The target was the Sporulation initiation factor Spo0A C-terminal domain-containing protein from Clostridia, possibly just one domain of it: MHRLYYYFANTGFYDLLPAAMQLAIELGYSPEEMIEAVCKVADKARHYPPTKNRAAWFATVFREKLGEARAEMLAIKKRRLL

The starting binder was an antibody Fv, numbered sequentially along each chain: VH: QVELVQSGAEVKKPGESLKISCKGSGYTEILDVVGWVRQAPGKGLEWMGIIIIDKSIIRYSPSFQGQVTISADKSISTAYLQWSSLKASDTAMYYCATDDSDNTDEEYWGQGTLVTVSS VL: DIALTQPASVSGSPGQSITISCTGTSSYVVDLDSVSWYQQHPGKAPKLMIYDVSKRPSGVSNRFSGSKSGNTASLTISGLQAEDEADYYCSSYSDSENAYVFGGGTKLTVL

This is the structural model for those sequences.
């Protein structure tokens, strides 16, 4: 999806998109959850940047942020605002 | 009862910034969640996004992500919608809405803020 | 690419019943258990009439009822009154977009 490529490029993780797609597909996450997750990874990297093995760091943090993105989606559905 | 009061109408030029507000009032209410809805002149309703203030959760419609910023200041029961660079296509009525966190059968809407963007 | 399709207009006479449909398209995954209906009079904010398919908020007349069947939700207004003349929108959560969406709206005319 064009939006998925755009956000991975803009966050500086475009080189890791193939691995991120594989991980998200294996775990059953959507492209929109991947977009939210990579934005959260970028925010964490701003505060706690990787110093060694950037790809392994990304895989760990991205998996965590996928779970957070799904939890946020479920909280929004529960509110039923609108 | 809970009442949402939105900031006044705005007339802007393309490229200008804007921040509009949605303030909750009522003697017992804390603003917990705010949704934003757009309605262009003569058009239908469009869901823009939501903020759940106490959980620090913000979700945008894909159509509006990157186009606007939703935020809040809990200390004054106020939510915000802002643009860094307005476009003519941003001309619309903007509504905020909230609910009761424990009971979703009551929904409260602001009066709307008309934003006009023209040269 | 519309996630929820509504008829553009419907009409009825006072005292009659009318039904407004809201149909999910096959290319979107819409949560049919989260369907809401809104009424909007000209120049006014929308008002929630039905949530979770068929539940009415306090203060909403029991003349308004909601249902679903298959991929279509319906709003039924019985005992139609002049004040029911308004625009009506359905809304639902789209799982494919992880966001709420509105239908295009239906103008109800009371003849």
């Amino acid at each position: 999806m064009h939006r998925l490529y755009y956000y991975f490029a803009n966050t500086g993780f475009y080189d890791l998109l193939p691995a991120a797609m594989q991980l998200a597909i294996e775990l059953g996450y959507s492209p929109e959850e991947m977009i939210e997750a990579v934005c959260k990874v970028a925010d964490k990297a701003r505060h706690y940047p990787p110093t060694k093995n950037r790809a392994a760091w990304f895989a760990t943090v991205f998996r965590e942020k996928l779970g957070e993105a799904r939890a946020e989606m479920l909280a929004i559905k529960k509110r039923r605002l609108l | 009862q809970v009442e949402l009061v939105q900031s006044g109408a705005e007339v802007k030029k393309p490229g200008e910034s804007l921040k509009i507000s949605c303030k909750g009032s009522g003697y017992t209410e804390i603003l917990d969640v705010v949704g934003w809805v757009r309605q262009a002149p003569g058009k239908g309703l469009e869901w823009m996004g939501i903020i759940i203030i106490d959980k620090s959760i913000i979700r945008y419609s894909p159509s509006f992500q990157g186009q606007v910023t939703i935020s809040a200041d809990k200390s004054i029961s106020t939510a915000y919608l802002q643009w860094s660079s307005l476009k003519a296509s941003d001309t619309a009525m903007y509504y905020c809405a909230t609910d009761d966190s424990d009971n979703t059968d009551e929904e409260y809407w602001g009066q709307g803020t008309l934003v006009t963007v023209s040269s | 690419d519309i996630a929820l399709t509504q008829p553009a207009s419907v009409s009825g006479s006072p005292g009659q019943s009318i039904t407004i449909s809201c149909t999910g398209t096959s290319s979107y995954v819409v949560d049919l258990d989260s369907v809401s209906w809104y009424q909007q009079h000209p120049g006014k904010a929308p008002k929630l009439m039905i949530y979770d398919v068929s539940k009415r908020p306090s203060g909403v007349s029991n003349r308004f009822s909601g249902s679903k069947s298959g991929n279509t939700a319906s709003l039924t207004i019985s005992g139609l009154q002049a004040e029911d003349e308004a625009d009506y929108y359905c809304s639902s959560y789209s799982d494919s977009e992880n966001a709420y969406v509105f239908g295009g709206g239906t103008k109800l005319t009371v003849l």

The site centred on the target's last helix and its tail, E72 to L82. Heavy I50, I52 and I57 gathered around target I76, acidic binder residues paired with K77, R79 and R80, and the terminal L82 lay between the two variable domains. Binder residues are marked heavy or light, and unmarked residues belong to the target. All structures and binding outcomes were computed rather than measured.

## Step 1

The variant with heavy V33A and D99N was predicted to enhance affinity greatly, and it became the template, the design on which further edits were made. Heavy N99 traded a salt bridge with R79 for hydrogen bonds involving both side chain and backbone. The smaller heavy A33 kept R79 but left L81, while heavy A97 gained contact with L82. Trimming one side chain may have let R79 settle against the other, though neither edit was tested alone.

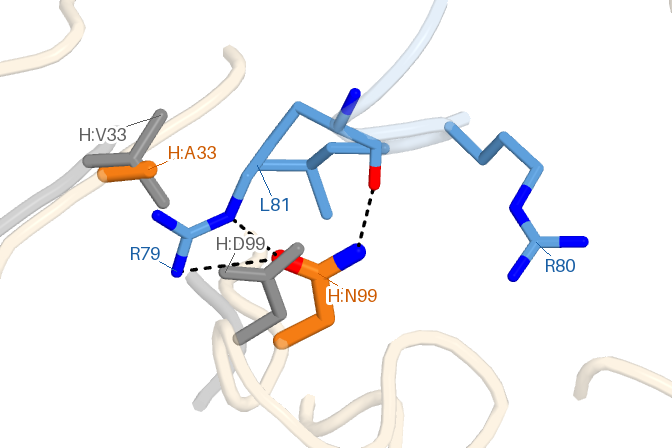
Heavy D99N and V33A beside target R79, R80 and L81, with old side chains gray, new ones orange and target residues blue. Each close-up shows one of several predicted models, with close polar atoms joined by dashes; the description keeps to bonds found in a majority of the models.

## Step 2

With heavy S101E and T104L, the modelled interface was likely about as good as the template's, and neither edit was kept. Heavy E101 rested against R79, which serine had only grazed. Heavy L104 replaced a hydrogen bond to R80 with packing against R79 and R80, so gains and losses may have cancelled.

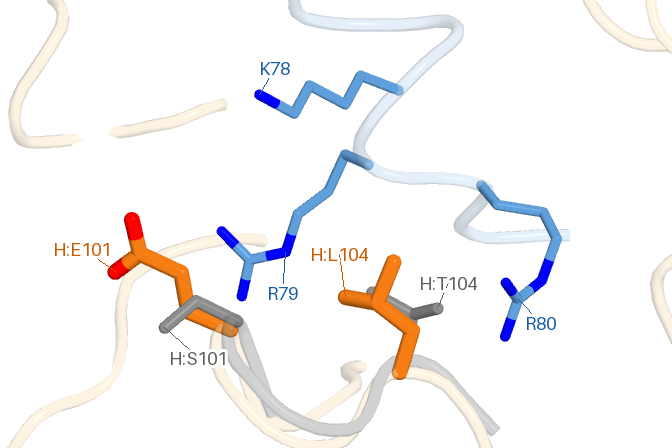
Heavy T104L and S101E beside target K78, R79 and R80.

## Step 3

With heavy A33Q and light Y100R, predicted affinity sank far below the template's. Light Y100 had lain against R80 and hydrogen-bonded to the K77 backbone, whereas arginine put a positive charge beside the positive R80. Heavy Q33 formed a hydrogen bond to R79, but heavy N99 lost its own. Both repulsion and disturbed hydrogen bonding were plausible causes.

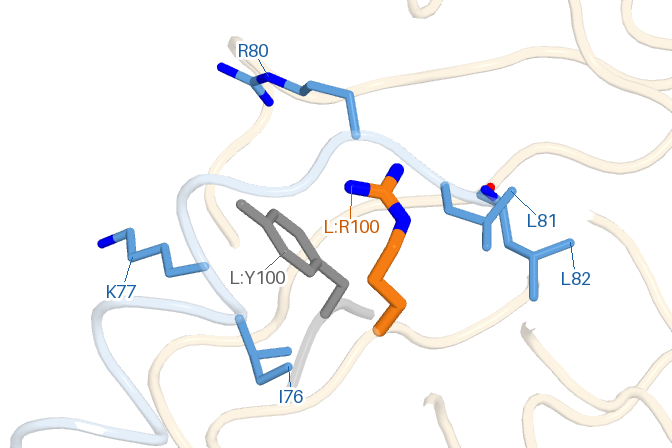
Light Y100R beside target K77, R80 and L82.

## Step 4

Taken together, heavy I52M and A97F appeared to disfavor binding in the model. Heavy M52 touched A75 and I76, as isoleucine had. Heavy F97 reached L81 as well as L82, but heavy V37 lost L82, heavy E107 lost L81 and heavy A33 lost R79. The ring may have crowded the pocket around the tail.

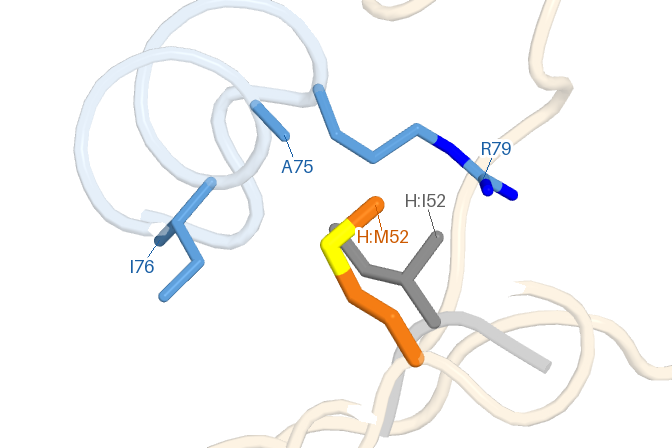
Heavy I52M beside target A75, I76 and R79.

## Step 5

The predicted effect of heavy A33W, R59H and T98L on binding was a large reduction. In the template, heavy A33 met R79, heavy R59 formed salt bridges with E32 and E36, and heavy T98 hardly reached L81. The variant could not be placed reliably, so its contacts were unknown. Tryptophan crowding R79 was one possible cause.

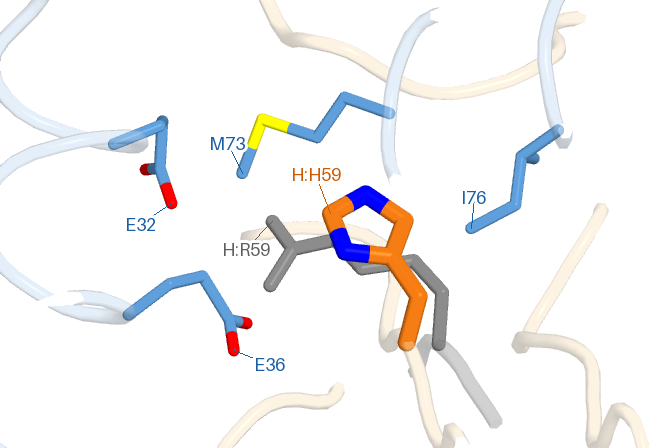
Heavy R59H beside target E32, E36, M73 and I76.

## Step 6

The heavy R59G and E107I pair was computed to be affinity-enhancing, and both edits entered the template. Glycine gave up the salt bridges to E32 and E36 and most contact with I76. Heavy I107 lay against L82, whereas glutamate had touched L81. Heavy W47 gained a hydrogen bond to the L81 backbone, and heavy I50 and I52 reached R79. A nonpolar neighbour plausibly suited the leucine tail better than a charged one, but the edits were not separated.

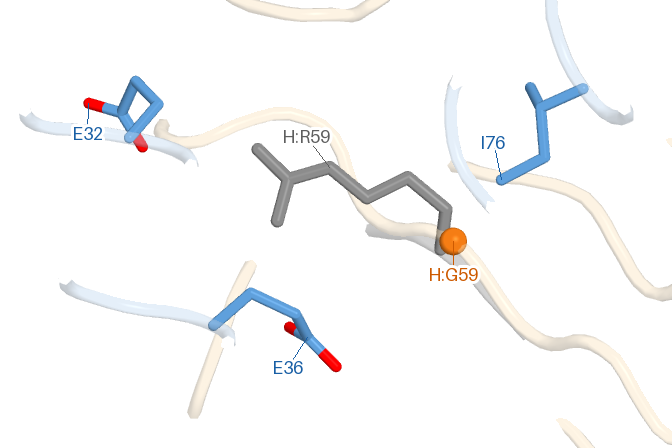
Heavy R59G beside target E32, E36 and I76.

## Step 7

Light S34Y and Y100W gave a predicted interface roughly equal to the template's and were not kept. Light Y34 reached K77 and R80 and hydrogen-bonded to K78, where serine had made no lasting contact. Light W100 preserved the packing on K77, R80 and L82, moving its hydrogen bond from the K77 backbone to that of I76. The extra contacts brought no evident benefit.

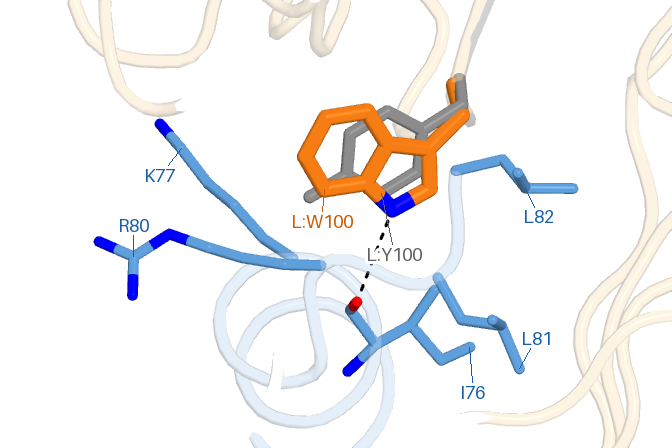
Light Y100W beside target I76, K77, R80 and L82.

## Step 8

With heavy I52L and G59R, expected affinity stayed about level, leaving the template unchanged. Heavy L52 kept the same partners, A75, I76 and R79. The restored heavy R59 recovered its salt bridges to E32 and E36, while heavy I50 lost R79. Those bridges seemed to offer little net gain, perhaps because pairing charges requires stripping water from them.

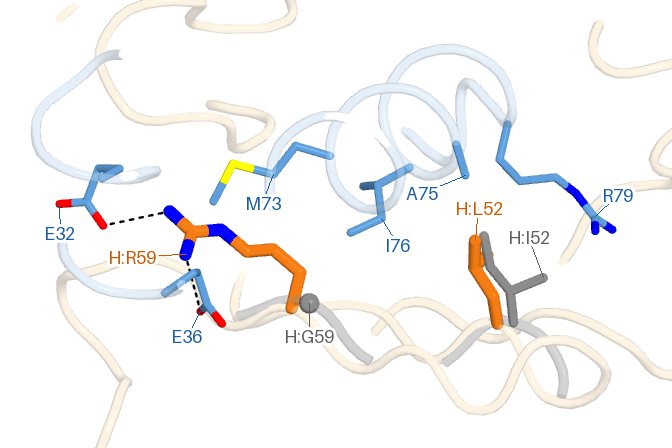
Heavy I52L and G59R beside target E32, E36, A75, I76 and R79.

## Step 9

Together, heavy D100P and light Y100Q appeared to weaken modelled binding. Heavy D100 had hydrogen-bonded to R79 through its backbone. Proline, which restricts the backbone and lacks an amide hydrogen, made no stable contact. Light Q100 bonded to the R80 backbone but lost the ring's packing against K77, R80 and L82. Either loss could have accounted for the decline.

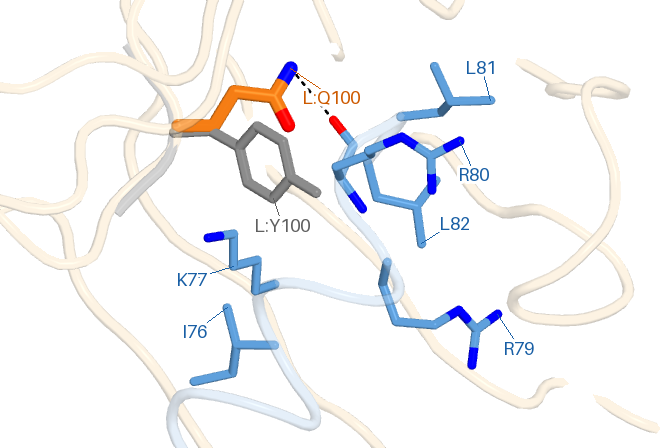
Light Y100Q beside target K77, R80 and L82.

## Step 10

Judged against the template, the computed effect of heavy A97F and S101E was a reduction in binding. Heavy F97 again extended from L82 to L81, and heavy E101 made fuller contact with R79. However, heavy W47 lost its bond to the L81 backbone, and heavy I50 lost R79. A second setback with this phenylalanine strengthened the suspicion of crowding.

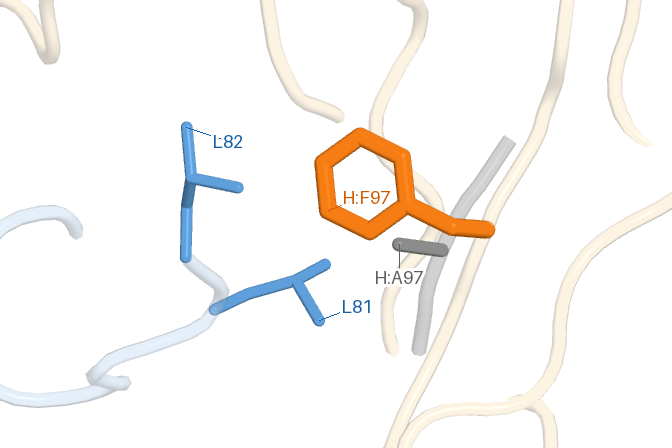
Heavy A97F beside target L81 and L82.

## Step 11

With heavy I57V and A97G, the modelled interface was likely worse than the template's. Heavy V57 still touched E72 and I76. Heavy G97 lost alanine's contact with L82, as did light F102, although heavy V37 and light Y38 gained contacts there. The alanine methyl may have helped seat the tail, but a cost from the shorter valine could not be excluded.

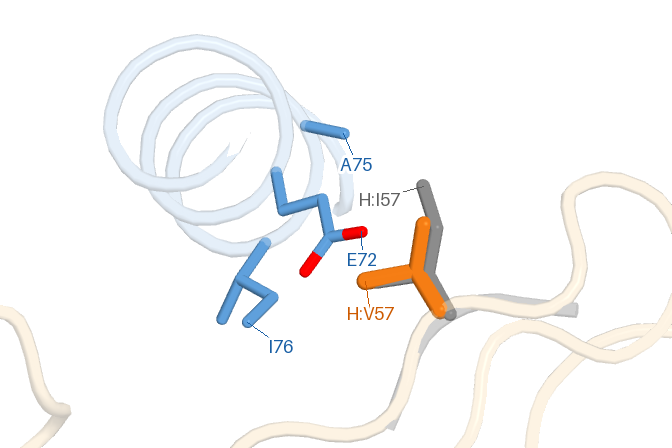
Heavy I57V beside target E72, A75 and I76.

## Step 12

The predicted affinity of the heavy A33Y, I57Y and G59F variant fell far below the template's. Before the edits, heavy A33 touched R79, heavy I57 covered E72 and I76, and heavy G59 only brushed I76. No trustworthy arrangement of the new complex emerged. Three added rings may have been too bulky against the helix.

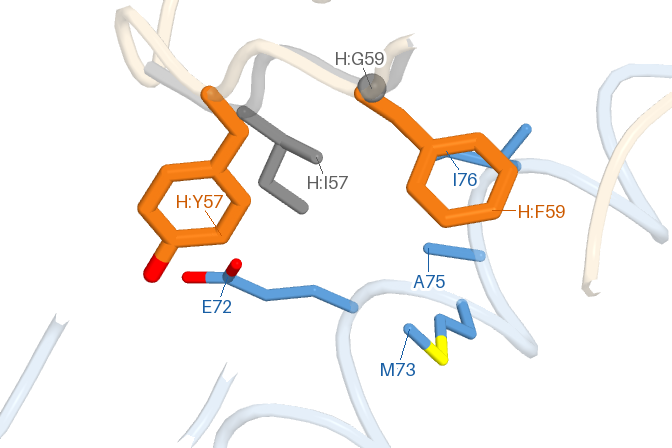
Heavy I57Y and G59F, laid onto the earlier design's pose, beside target E72, M73, A75 and I76.

## Step 13

As a group, heavy I53T with light Y93W and Y100W appeared binding-neutral in the prediction and was not kept. Heavy position 53 had no persistent contact before or after. Light W93 spread from K77 onto M73 and I76, and light W100 retained the aromatic packing. Possibly offsetting this, light D95 lost its salt bridge to K77, and heavy I52 lost A75 and R79.

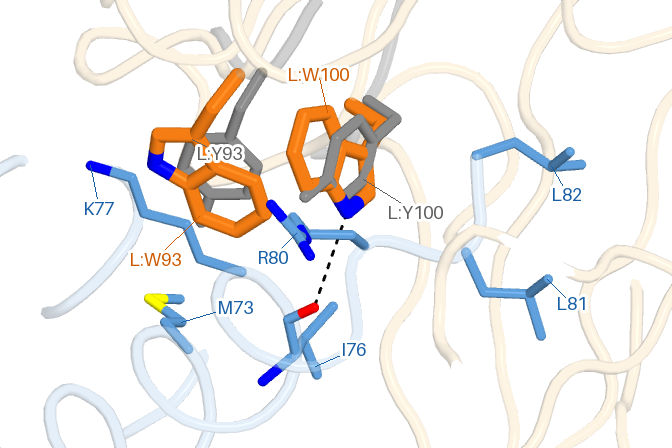
Light Y100W and Y93W beside target M73, I76, K77, R80 and L82.

## Step 14

The expected effect of heavy D100S and light Y93W on binding was neutral, so the template stood. Heavy S100 lost the backbone hydrogen bond to R79, while light W93 added I76 to its contact with K77. Broader packing may have balanced the lost bond, or both may have mattered little.

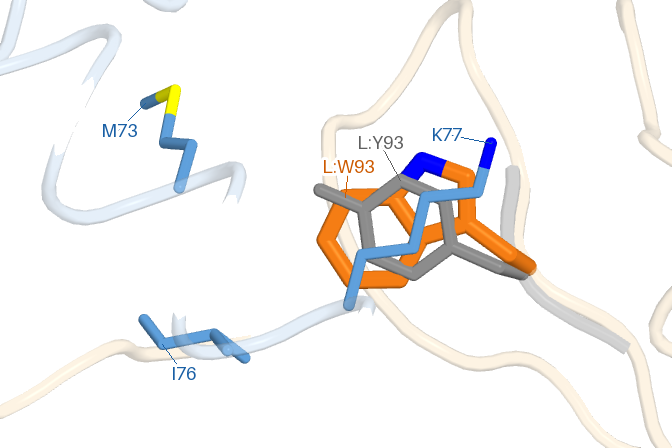
Light Y93W beside target M73, I76 and K77.

## Step 15

Heavy S101E with light Y93W and N98S was predicted to enhance affinity, and all three edits joined the template. Light W93 covered M73 and I76 as well as K77, a nonpolar stretch suited to a broad ring, although light D95 lost its salt bridge. Light S98 touched M73 as asparagine had, and heavy E101, like serine, scarcely met R79. The contacts did not explain why this combination gained when earlier ones containing light W93 had not.

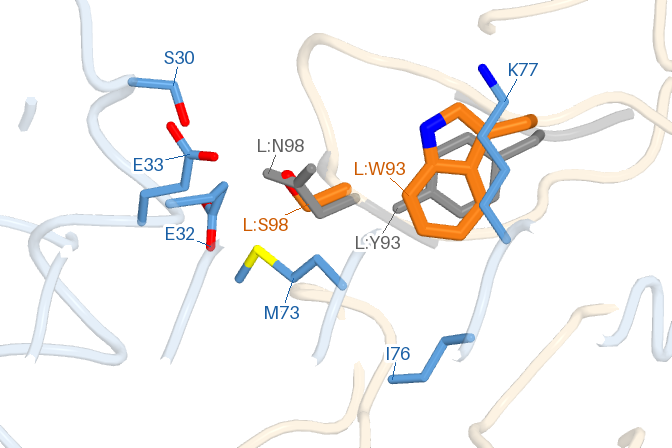
Light N98S and Y93W beside target S30, E32, M73, I76 and K77.

## Step 16

Heavy A33F with light D52Y and W93G gave a computed interface far worse than the template's. The edits put bulk beside R79, removed the acid paired with R80 and deleted the ring covering M73, I76 and K77. Any of these could have hurt, and the modelled complex was too uncertain to tell which.

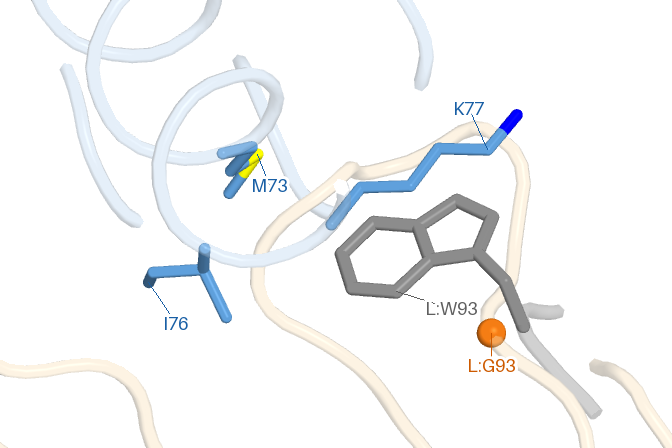
Light W93G, laid onto the earlier design's pose, beside target M73, I76 and K77.

## Step 17

With heavy A97Y and light D52Q, predicted affinity dropped far below the template's. The uncharged light Q52 lost the salt bridge to R80. Heavy Y97 still touched L82, but heavy I107 no longer did, and heavy W47 lost its bond to the L81 backbone. Crowding at the tail and the lost charge pair may both have contributed.

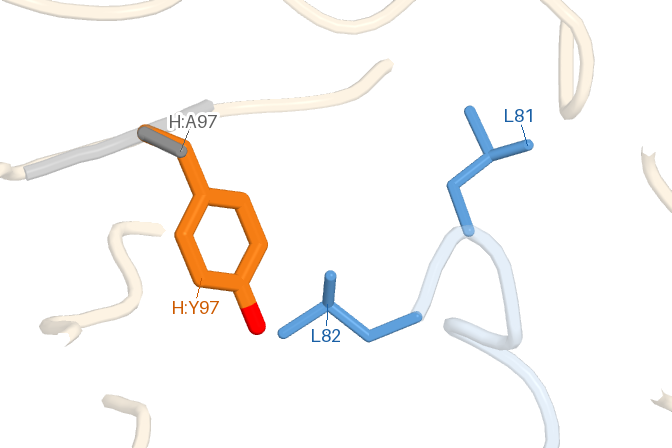
Heavy A97Y beside target L81 and L82.

## The design and the site

The best design came from step 15 and was predicted to bind far better than the start. It carried heavy V33A, R59G, D99N, S101E and E107I, with light Y93W and N98S: VH: QVELVQSGAEVKKPGESLKISCKGSGYTEILDAVGWVRQAPGKGLEWMGIIIIDKSIIGYSPSFQGQVTISADKSISTAYLQWSSLKASDTAMYYCATNDEDNTDEIYWGQGTLVTVSS VL: DIALTQPASVSGSPGQSITISCTGTSSYVVDLDSVSWYQQHPGKAPKLMIYDVSKRPSGVSNRFSGSKSGNTASLTISGLQAEDEADYYCSSWSDSESAYVFGGGTKLTVL

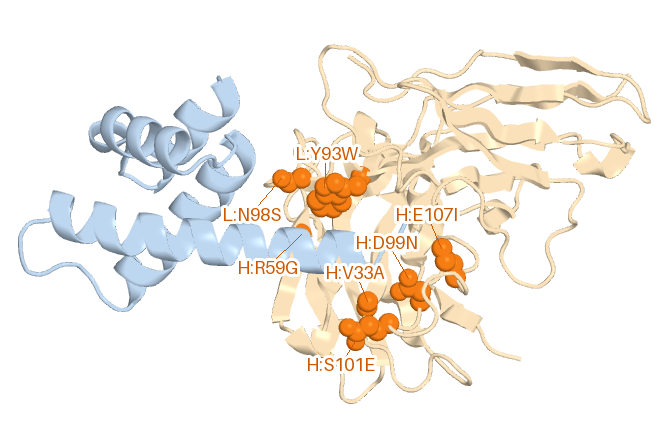
The whole final complex, with the target pale blue, the binder pale orange and side chains that differ from the start as orange spheres.

The predictions favored a snug, largely nonpolar pocket for target L82, lined by heavy W47, A97, I107 and W109 and light F102, with light Y38 and S91 hydrogen-bonding to its backbone. The basic residues had polar partners: heavy D32 and N99 for R79, light D52 for R80 and light D31 for K77. Along the helix, the favored surface was aliphatic at heavy 50, 52 and 57 and aromatic at light 93 and 100. Salt bridges from heavy 59 to E32 and E36 appeared dispensable.

The predictions also favored alanine at heavy 33 and 97. Every variant that enlarged heavy A33 fared far worse, and heavy 97 did poorly as either an aromatic residue or glycine. Losing the ring at light 100 or the acid at light 52 likewise accompanied weaker predicted binding. These edits always came with others, so the case for avoiding them rested on recurring patterns rather than isolated tests.